# Mutating a nanobody against Helicobacter shikimate kinase

A helical glutamate, flanked by valine and leucine side chains, was the most distinctive residue of this site on Helicobacter shikimate kinase. Every structure described here was a computer model, and every effect on binding was predicted from those models rather than measured.

Target sequence: MTVWLIGFMGSGKSCIGELLATRLGYDFVDSDVRISQEVGLSVDAIFSLYGSAHFRNLEAQCIAGLDTRSHCVVATGGGMPIYNALGAGVVCYLQADFEVLHARLLQDDLSRPLFKSKEALYRLYVERAPLYAHLAQYTINANQPPPQVVAQILKVLDQDKL

Starting nanobody: EVQLVESGGGLVQPGGSLRLSCAASGFTISSYHMSWVRQAPGKGLEWIGRIDEGGSTLYNPSLESLVTISRDNSKNTLYLQMNSLRAEDTATYYCARYDGEGGDVYLVMDYWGQGTTVTVSS

This is the structural model for those sequences.
């Protein structure tokens, strides 16, 4: 069974995903890391050299490679669920307020050069939040500290009898 | 210079319909992704939907049955058709152009119009 974590950047998908996978005894996959390792380039370099359409194809291949095998938790890149159909499994949206997400991004020194301003980041958030909410089977309060986020996910997964 | 000018707002009764226009100048509208976004008084921004370069649309799922985005490339104009209007649709409506240079996983809206106000009131 695959547990897909979706959400905006700064929502904690990788951190929560690692903790959740440990608690479930599942494998953990960060999709952007896997794609980067398989290609031998950073995500930014892939976009620069080959363009966005190529990166979306790599995402589709990553999804296909996960469908049939083991139990895993997948931390998706922010665009992956937007531009691709996810495989079978449970989709959890790690939802947080924009100000919380922005504060986390500043704290992690992950100010990516592609973002021109806080206002530009907010406009992207406005577009994506309703899409993530629509795609998800469960919306999880990611404003909470990681242990409480993981506990909430485990609670909803237990209702579906892993 | 890039300009986006919204028009067609005004007072409308509940249950009515309205078509908003967004006249673009300084660029070719069919070369960019374009969006409609609204802001109700005292509320944050709400994304309505997007039309891509090829004319395909994507909508906020909560609004999908109520709105239609279209464009007329010969007039360089974007449209938002709204039906079955409710008091909660009272807002300032903006059209926006997406940044065509975002080669990463993220597209951002870089130019916005001044907005046109729609008031739904009996």
């Amino acid at each position: 069974m695959t547990v897909w974590l979706i959400g905006f950047m700064g929502s904690g998908k990788s951190c929560i995903g690692e903790l959740l996978a440990t608690r479930l005894g599942y494998d953990f996959v960060d999709s952007d890391v896997r794609i980067s390792q398989e290609v031998g380039l950073s995500v930014d370099a892939i976009f620069s050299l080959y363009g966005s359409a190529h990166f979306r194809n790599l995402e589709a291949q990553c999804i296909a490679g996960l469908d049939t095998r083991s139990h895993c938790v997948v931390a998706t890149g922010g665009g992956m669920p937007i531009y691709n159909a996810l495989g079978a499994g449970v989709v959890c949206y790690l939802q947080a307020d924009f100000e919380v997400l922005h504060a986390r991004l500043l704290q992690d020194d992950l100010s990516r050069p592609l973002f021109k301003s806080k206002e530009a980041l907010y406009r992207l958030y406005v577009e994506r939040a309703p899409l993530y909410a629509h795609l998800a089977q469960y919306t999880i309060n990611a404003n909470q500290p990681p242990p409480q986020v993981v506990a909430q996910i485990l609670k909803v997964l237990d209702q579906d009898k892993l | 210079e890039v300009q986006l000018v919204e028009s067609g707002g005004g007072l409308v009764q509940p249950g009515g319909s309205l078509r908003l226009s967004c006249a673009a100048s300084g660029f070719t509208i069919s070369s960019y992704h374009m969006s409609w976004v609204r802001q109700a008084p005292g509320k944050g921004l709400e994304w309505i939907g997007r039309i891509d370069e090829g004319g395909s649309t994507l909508y906020n799922p909560s609004l999908e049955s109520l709105v239609t985005i279209s464009r007329d490339n010969s007039k360089n104009t974007l449209y938002l058709q709204m039906n079955s209007l409710r008091a909660e649709d009272t807002a300032t409506y903006y059209c926006a152009r997406y940044d065509g240079e975002g080669g990463d996983v993220y597209l951002v809206m870089d130019y916005w119009g001044q907005g046109t106000t729609v008031t739904v009131s009996s």

Numbering ran sequentially along each chain, with no antibody scheme. In the starting model, that glutamate, target E127, met binder R50 and Y98. The binder's framework lay along the target from Y122 to H134, while CDR3 reached toward target F47 and F115. Each mutant was made from the best design so far, called the parent, and compared with it.

## CDR3 and the neighbouring CDR1

Y106F removed the hydroxyl from a CDR3 tyrosine that rested against target F115. The mutant underperformed the parent in silico and was dropped. It could not be placed reliably on the target. Since the ring was preserved, the hydroxyl probably mattered, although the starting contacts showed no partner for it.

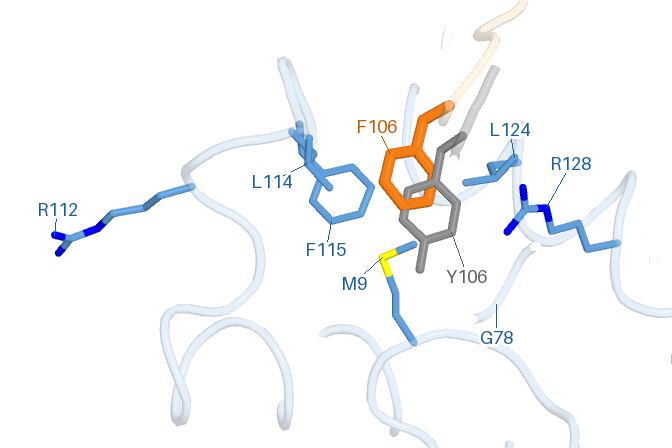
Binder Y106F, with the old side chain in gray, the new one in orange and target residues, including M9, R112 and F115, in blue. Dashes in these pictures mark polar contacts in a single prediction; the discussion ignores those that don't recur across predictions.

H33W changed a CDR1 histidine with no stable target contact, and V105R, in the same mutant, changed a CDR3 valine that touched target F47. Together they outperformed the parent by a wide margin in silico, and both were carried forward. Binder W33 lay against target Y83, while R105 formed salt bridges with target D32 and D44 and leaned on V43 and F47. Binder D110 also gained a salt bridge to target K116. Arginine plausibly suited this mixed patch, offering a hydrocarbon stem to the nonpolar residues and a charged tip to the acids, despite the like charge of target R112 nearby. The gain could not be assigned to either mutation alone.

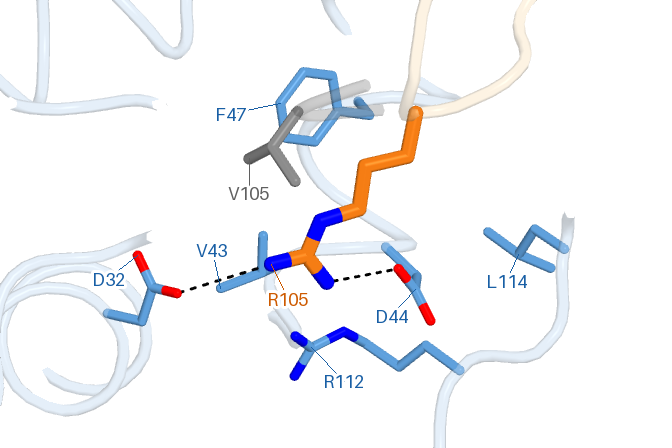
Binder V105R near target D32, V43, D44 and F47, with the old binder laid onto the new pose.

Y98F and Y106P altered two CDR3 tyrosines. Binder Y98 had touched and hydrogen-bonded to target E127. In this parent, Y106 contacted target M9, F115 and L124 and hydrogen-bonded to R112. In silico, the double mutant underperformed badly, with no dependable binding pose. Phenylalanine lacked the hydroxyl for the glutamate, and proline both removed an aromatic ring and constrained the backbone, so either could have been responsible.

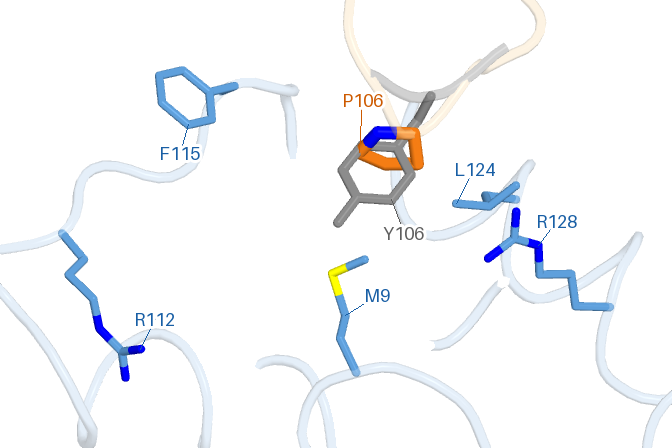
Binder Y106P among target M9, R112, F115 and L124.

E101V replaced a CDR3 glutamate that had no consistent partner on the target. This mutant outperformed the parent in silico and took its place. V101 now touched target L114, while the salt bridge between binder D110 and target K116 disappeared. As the only mutation, valine earned the credit, probably because a small hydrophobic group made a better neighbour for leucine than a carboxylate did.

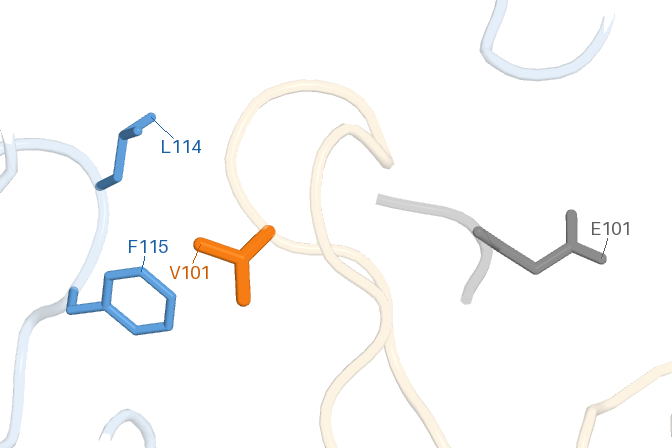
Binder E101V beside target L114 and F115, with the old binder superimposed on the new pose.

## The base of CDR3 and target E127

Y98R exchanged the tyrosine bonded to target E127, and G102F added a ring at a CDR3 position that made no regular contact. The pair heavily underperformed the parent in silico. No convincing complex emerged, even though arginine could in principle pair with glutamate. It may have fitted the tyrosine's space poorly, or the loop may have needed the flexibility of glycine.

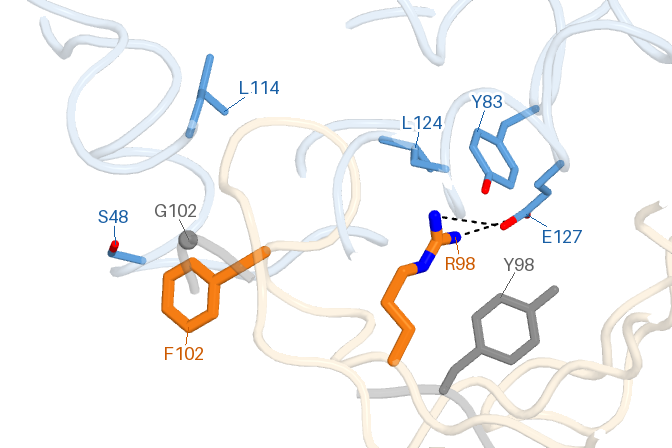
Binder Y98R and G102F with target Y83, L114, L124 and E127.

Y98D changed the same tyrosine by itself, replacing the ring and hydroxyl that met target E127. It underperformed by a large margin in silico, and its position on the target was uncertain. A likely reason was that aspartate gave up both the packing and the hydrogen bond while bringing a negative charge near the glutamate.

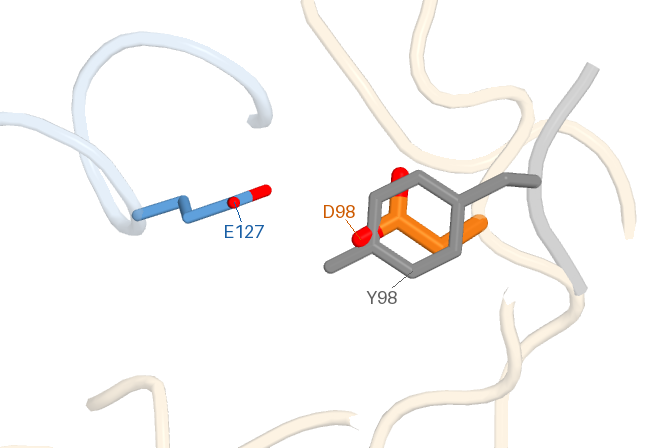
Binder Y98D opposite target E127, with the mutant laid onto the parent's pose.

## CDR3 from target D44 to R123

S56N altered a CDR2 serine without a stable contact, alongside R105K at the arginine that, in this parent, bridged to target D44 and lay against V43 and F47. In silico, the mutant greatly underperformed. Yet K105 kept the same partners, and N56 still had none, so the contacts did not explain the loss. Arginine's broad, flat tip may have fitted better than lysine's amine, but a cost from S56N could not be excluded.

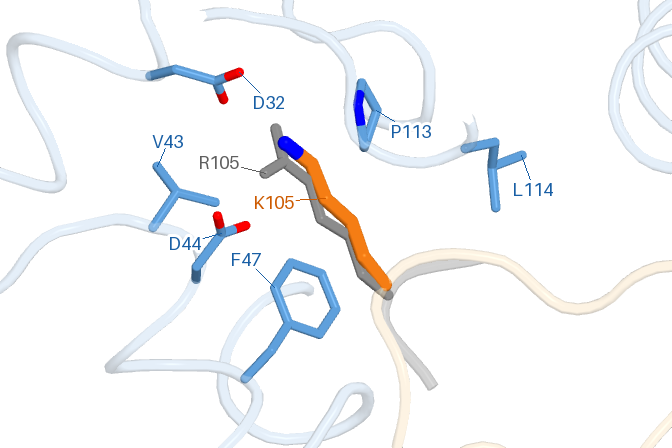
Binder R105K near target D32, V43, D44 and F47.

V101R and R105P replaced the valine on target L114 and the arginine on target V43, D44 and F47. The result was a mutant that severely underperformed the parent in silico. R101 found no lasting partner, and P105 touched target F47 and L114 with no salt bridge. Binder P61 picked up target L131, which was evidently too little to compensate. Lost charge pairing, lost valine packing and a stiffer loop were all plausible causes.

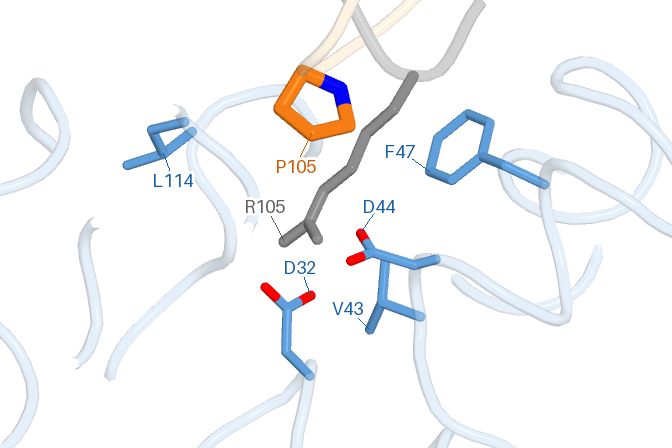
Binder R105P with target V43, D44, F47 and L114.

L107Y and D110G changed two lightly engaged CDR3 residues: L107 grazed target L124 and E127, and D110 brushed target R123. The combination outperformed the parent in silico, and both mutations were kept. Y107 made only glancing contact with target S52, Y83 and L124, while G110 formed a backbone hydrogen bond to R123. Glycine may have let the backbone settle closer, though its effect was not separated from the tyrosine's.

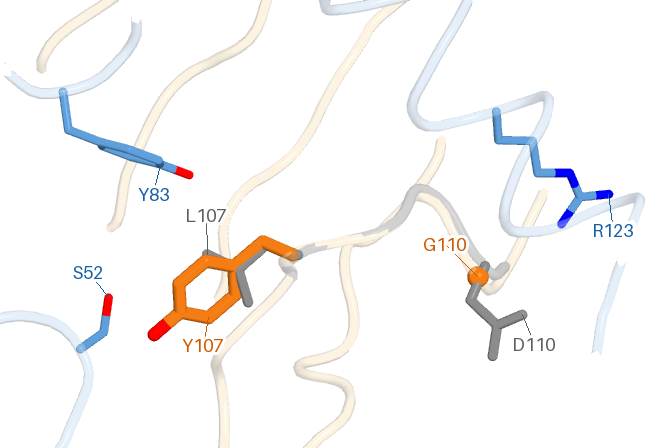
Binder L107Y and D110G with target S52, Y83 and R123.

R105I replaced the arginine at target V43, D44 and F47, while G110D restored aspartate where glycine had bonded to target R123. This mutant underperformed sharply in silico. I105 touched target D44 and F47 but could not pair with the acid's charge, and D110 only skimmed R123. Either the missing salt bridge or the loss of glycine could have contributed.

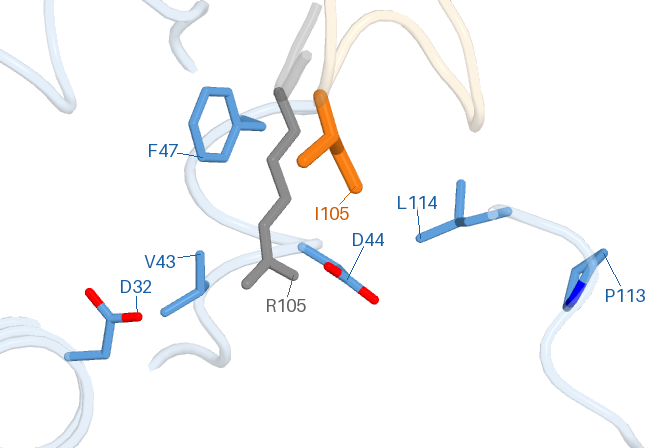
Binder R105I beside target V43, D44 and F47.

## CDR2 and the flanks of CDR3

R50Q neutralized the CDR2 arginine that formed a salt bridge with target E127. On its own, it made the design underperform dramatically in silico, leaving no trustworthy pose. Glutamine could still donate hydrogen bonds, so the glutamate probably called for arginine's charge, its reach or both.

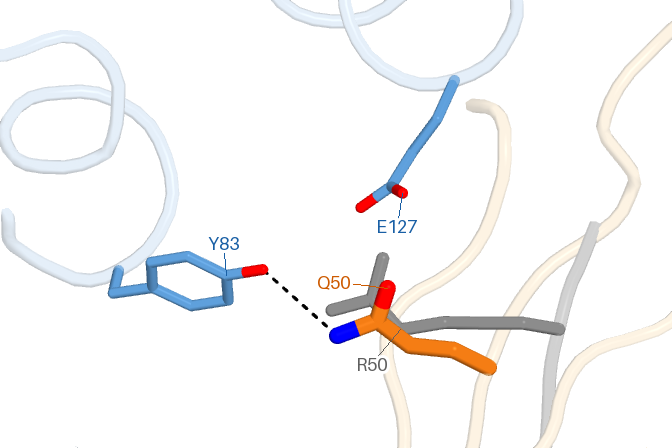
Binder R50Q near target Y83 and E127.

L58M changed a CDR2 leucine resting on target L131, and D104L changed a CDR3 aspartate at the fringe of target F47 and S52. The mutant roughly matched the parent in silico and was not adopted. M58 kept the contact with L131, and L104 made a backbone hydrogen bond to S52, while the bond from binder G110 to target R123 was lost. These changes may have offset each other, or each may have mattered little.

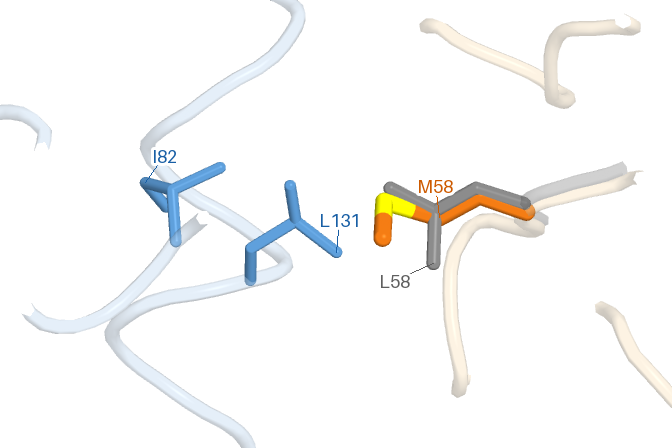
Binder L58M next to target I82 and L131.

V108K put a charge where valine had touched target A120, and G110Y put a ring on the glycine bonded to target R123. In silico, the pair underperformed by a long way, and the nanobody had no well-defined placement. Crowding at either position, or the cost of burying a lysine, could have explained this.

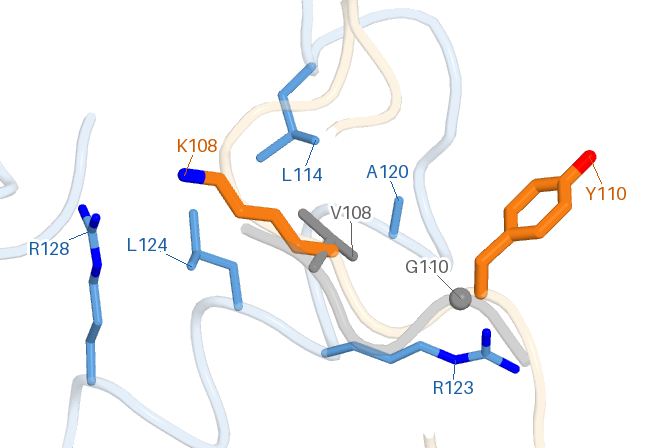
Binder V108K and G110Y near target A120, R123 and L124, with the mutant laid onto the parent's pose.

R50G and R105E replaced the arginines paired with target E127 and D44, respectively, the latter also touching V43 and F47. The mutant strongly underperformed in silico and yielded no reliable complex. Glycine left nothing to pair with E127, and the new glutamate would probably have been repelled by D44, consistent with the earlier losses involving these positions.

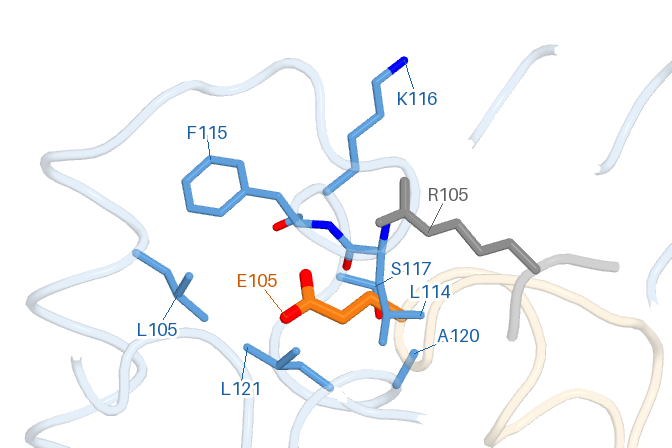
Binder R105E with target L114, F115, K116 and A120, the mutant superimposed on the parent's pose.

E53T replaced a CDR2 glutamate with no settled contact, and D104E lengthened the aspartate that grazed target F47 and S52. The mutant outperformed the parent in silico, so both mutations were retained. T53 still had no partner, E104 remained at the same fringe, and binder G110 lost its bond to target R123. The contacts offered no explanation for the gain.

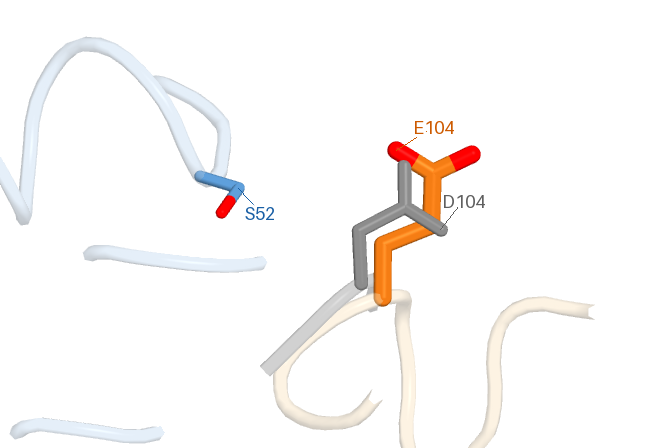
Binder D104E beside target S52.

## The whole interface

That mutant was the best design overall, carrying H33W, E53T, E101V, D104E, V105R, L107Y and D110G. It far outperformed the starting nanobody in silico, and its interface was predicted with confidence.

Final nanobody: EVQLVESGGGLVQPGGSLRLSCAASGFTISSYWMSWVRQAPGKGLEWIGRIDTGGSTLYNPSLESLVTISRDNSKNTLYLQMNSLRAEDTATYYCARYDGVGGERYYVMGYWGQGTTVTVSS

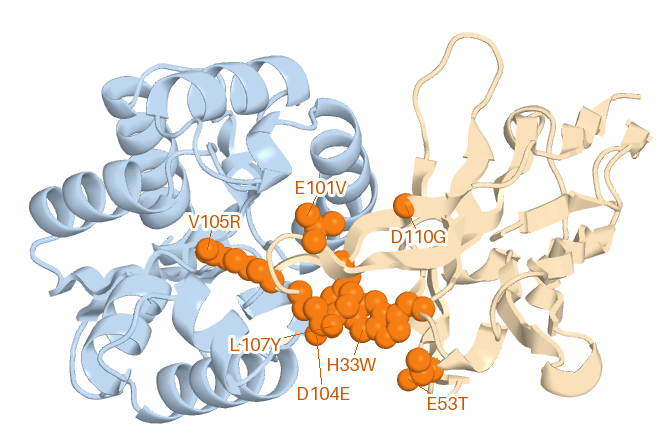
The final complex, with the target in pale blue, the binder in pale orange and the side chains that differed from the start as orange spheres.

The predictions favored a binder that gave the target's acids well-fitted partners: R50 and Y98 for target E127, and R105 for target D44 and the adjacent V43 and F47. Single mutations supported the first two, whereas position 105 was only ever changed alongside another.

Around these, the models favored tyrosine at binder position 106, against target M9, L114 and L124, and a small hydrophobic residue at 101, against L114. Binder W33 covered target Y83, although its benefit was never isolated. Binder L45, W47, L58, N60, P61, M109 and W112 covered the target from Y122 to H134, mostly with nonpolar side chains; of these, only L58 was varied.

Binder positions 53, 104 and 107 had little direct contact and accepted changes. The predictions argued against removing either arginine, even for lysine at 105, and against replacing Y98 or Y106. They also disfavored adding charge at 108 together with bulk at 110, where the best design had valine and glycine.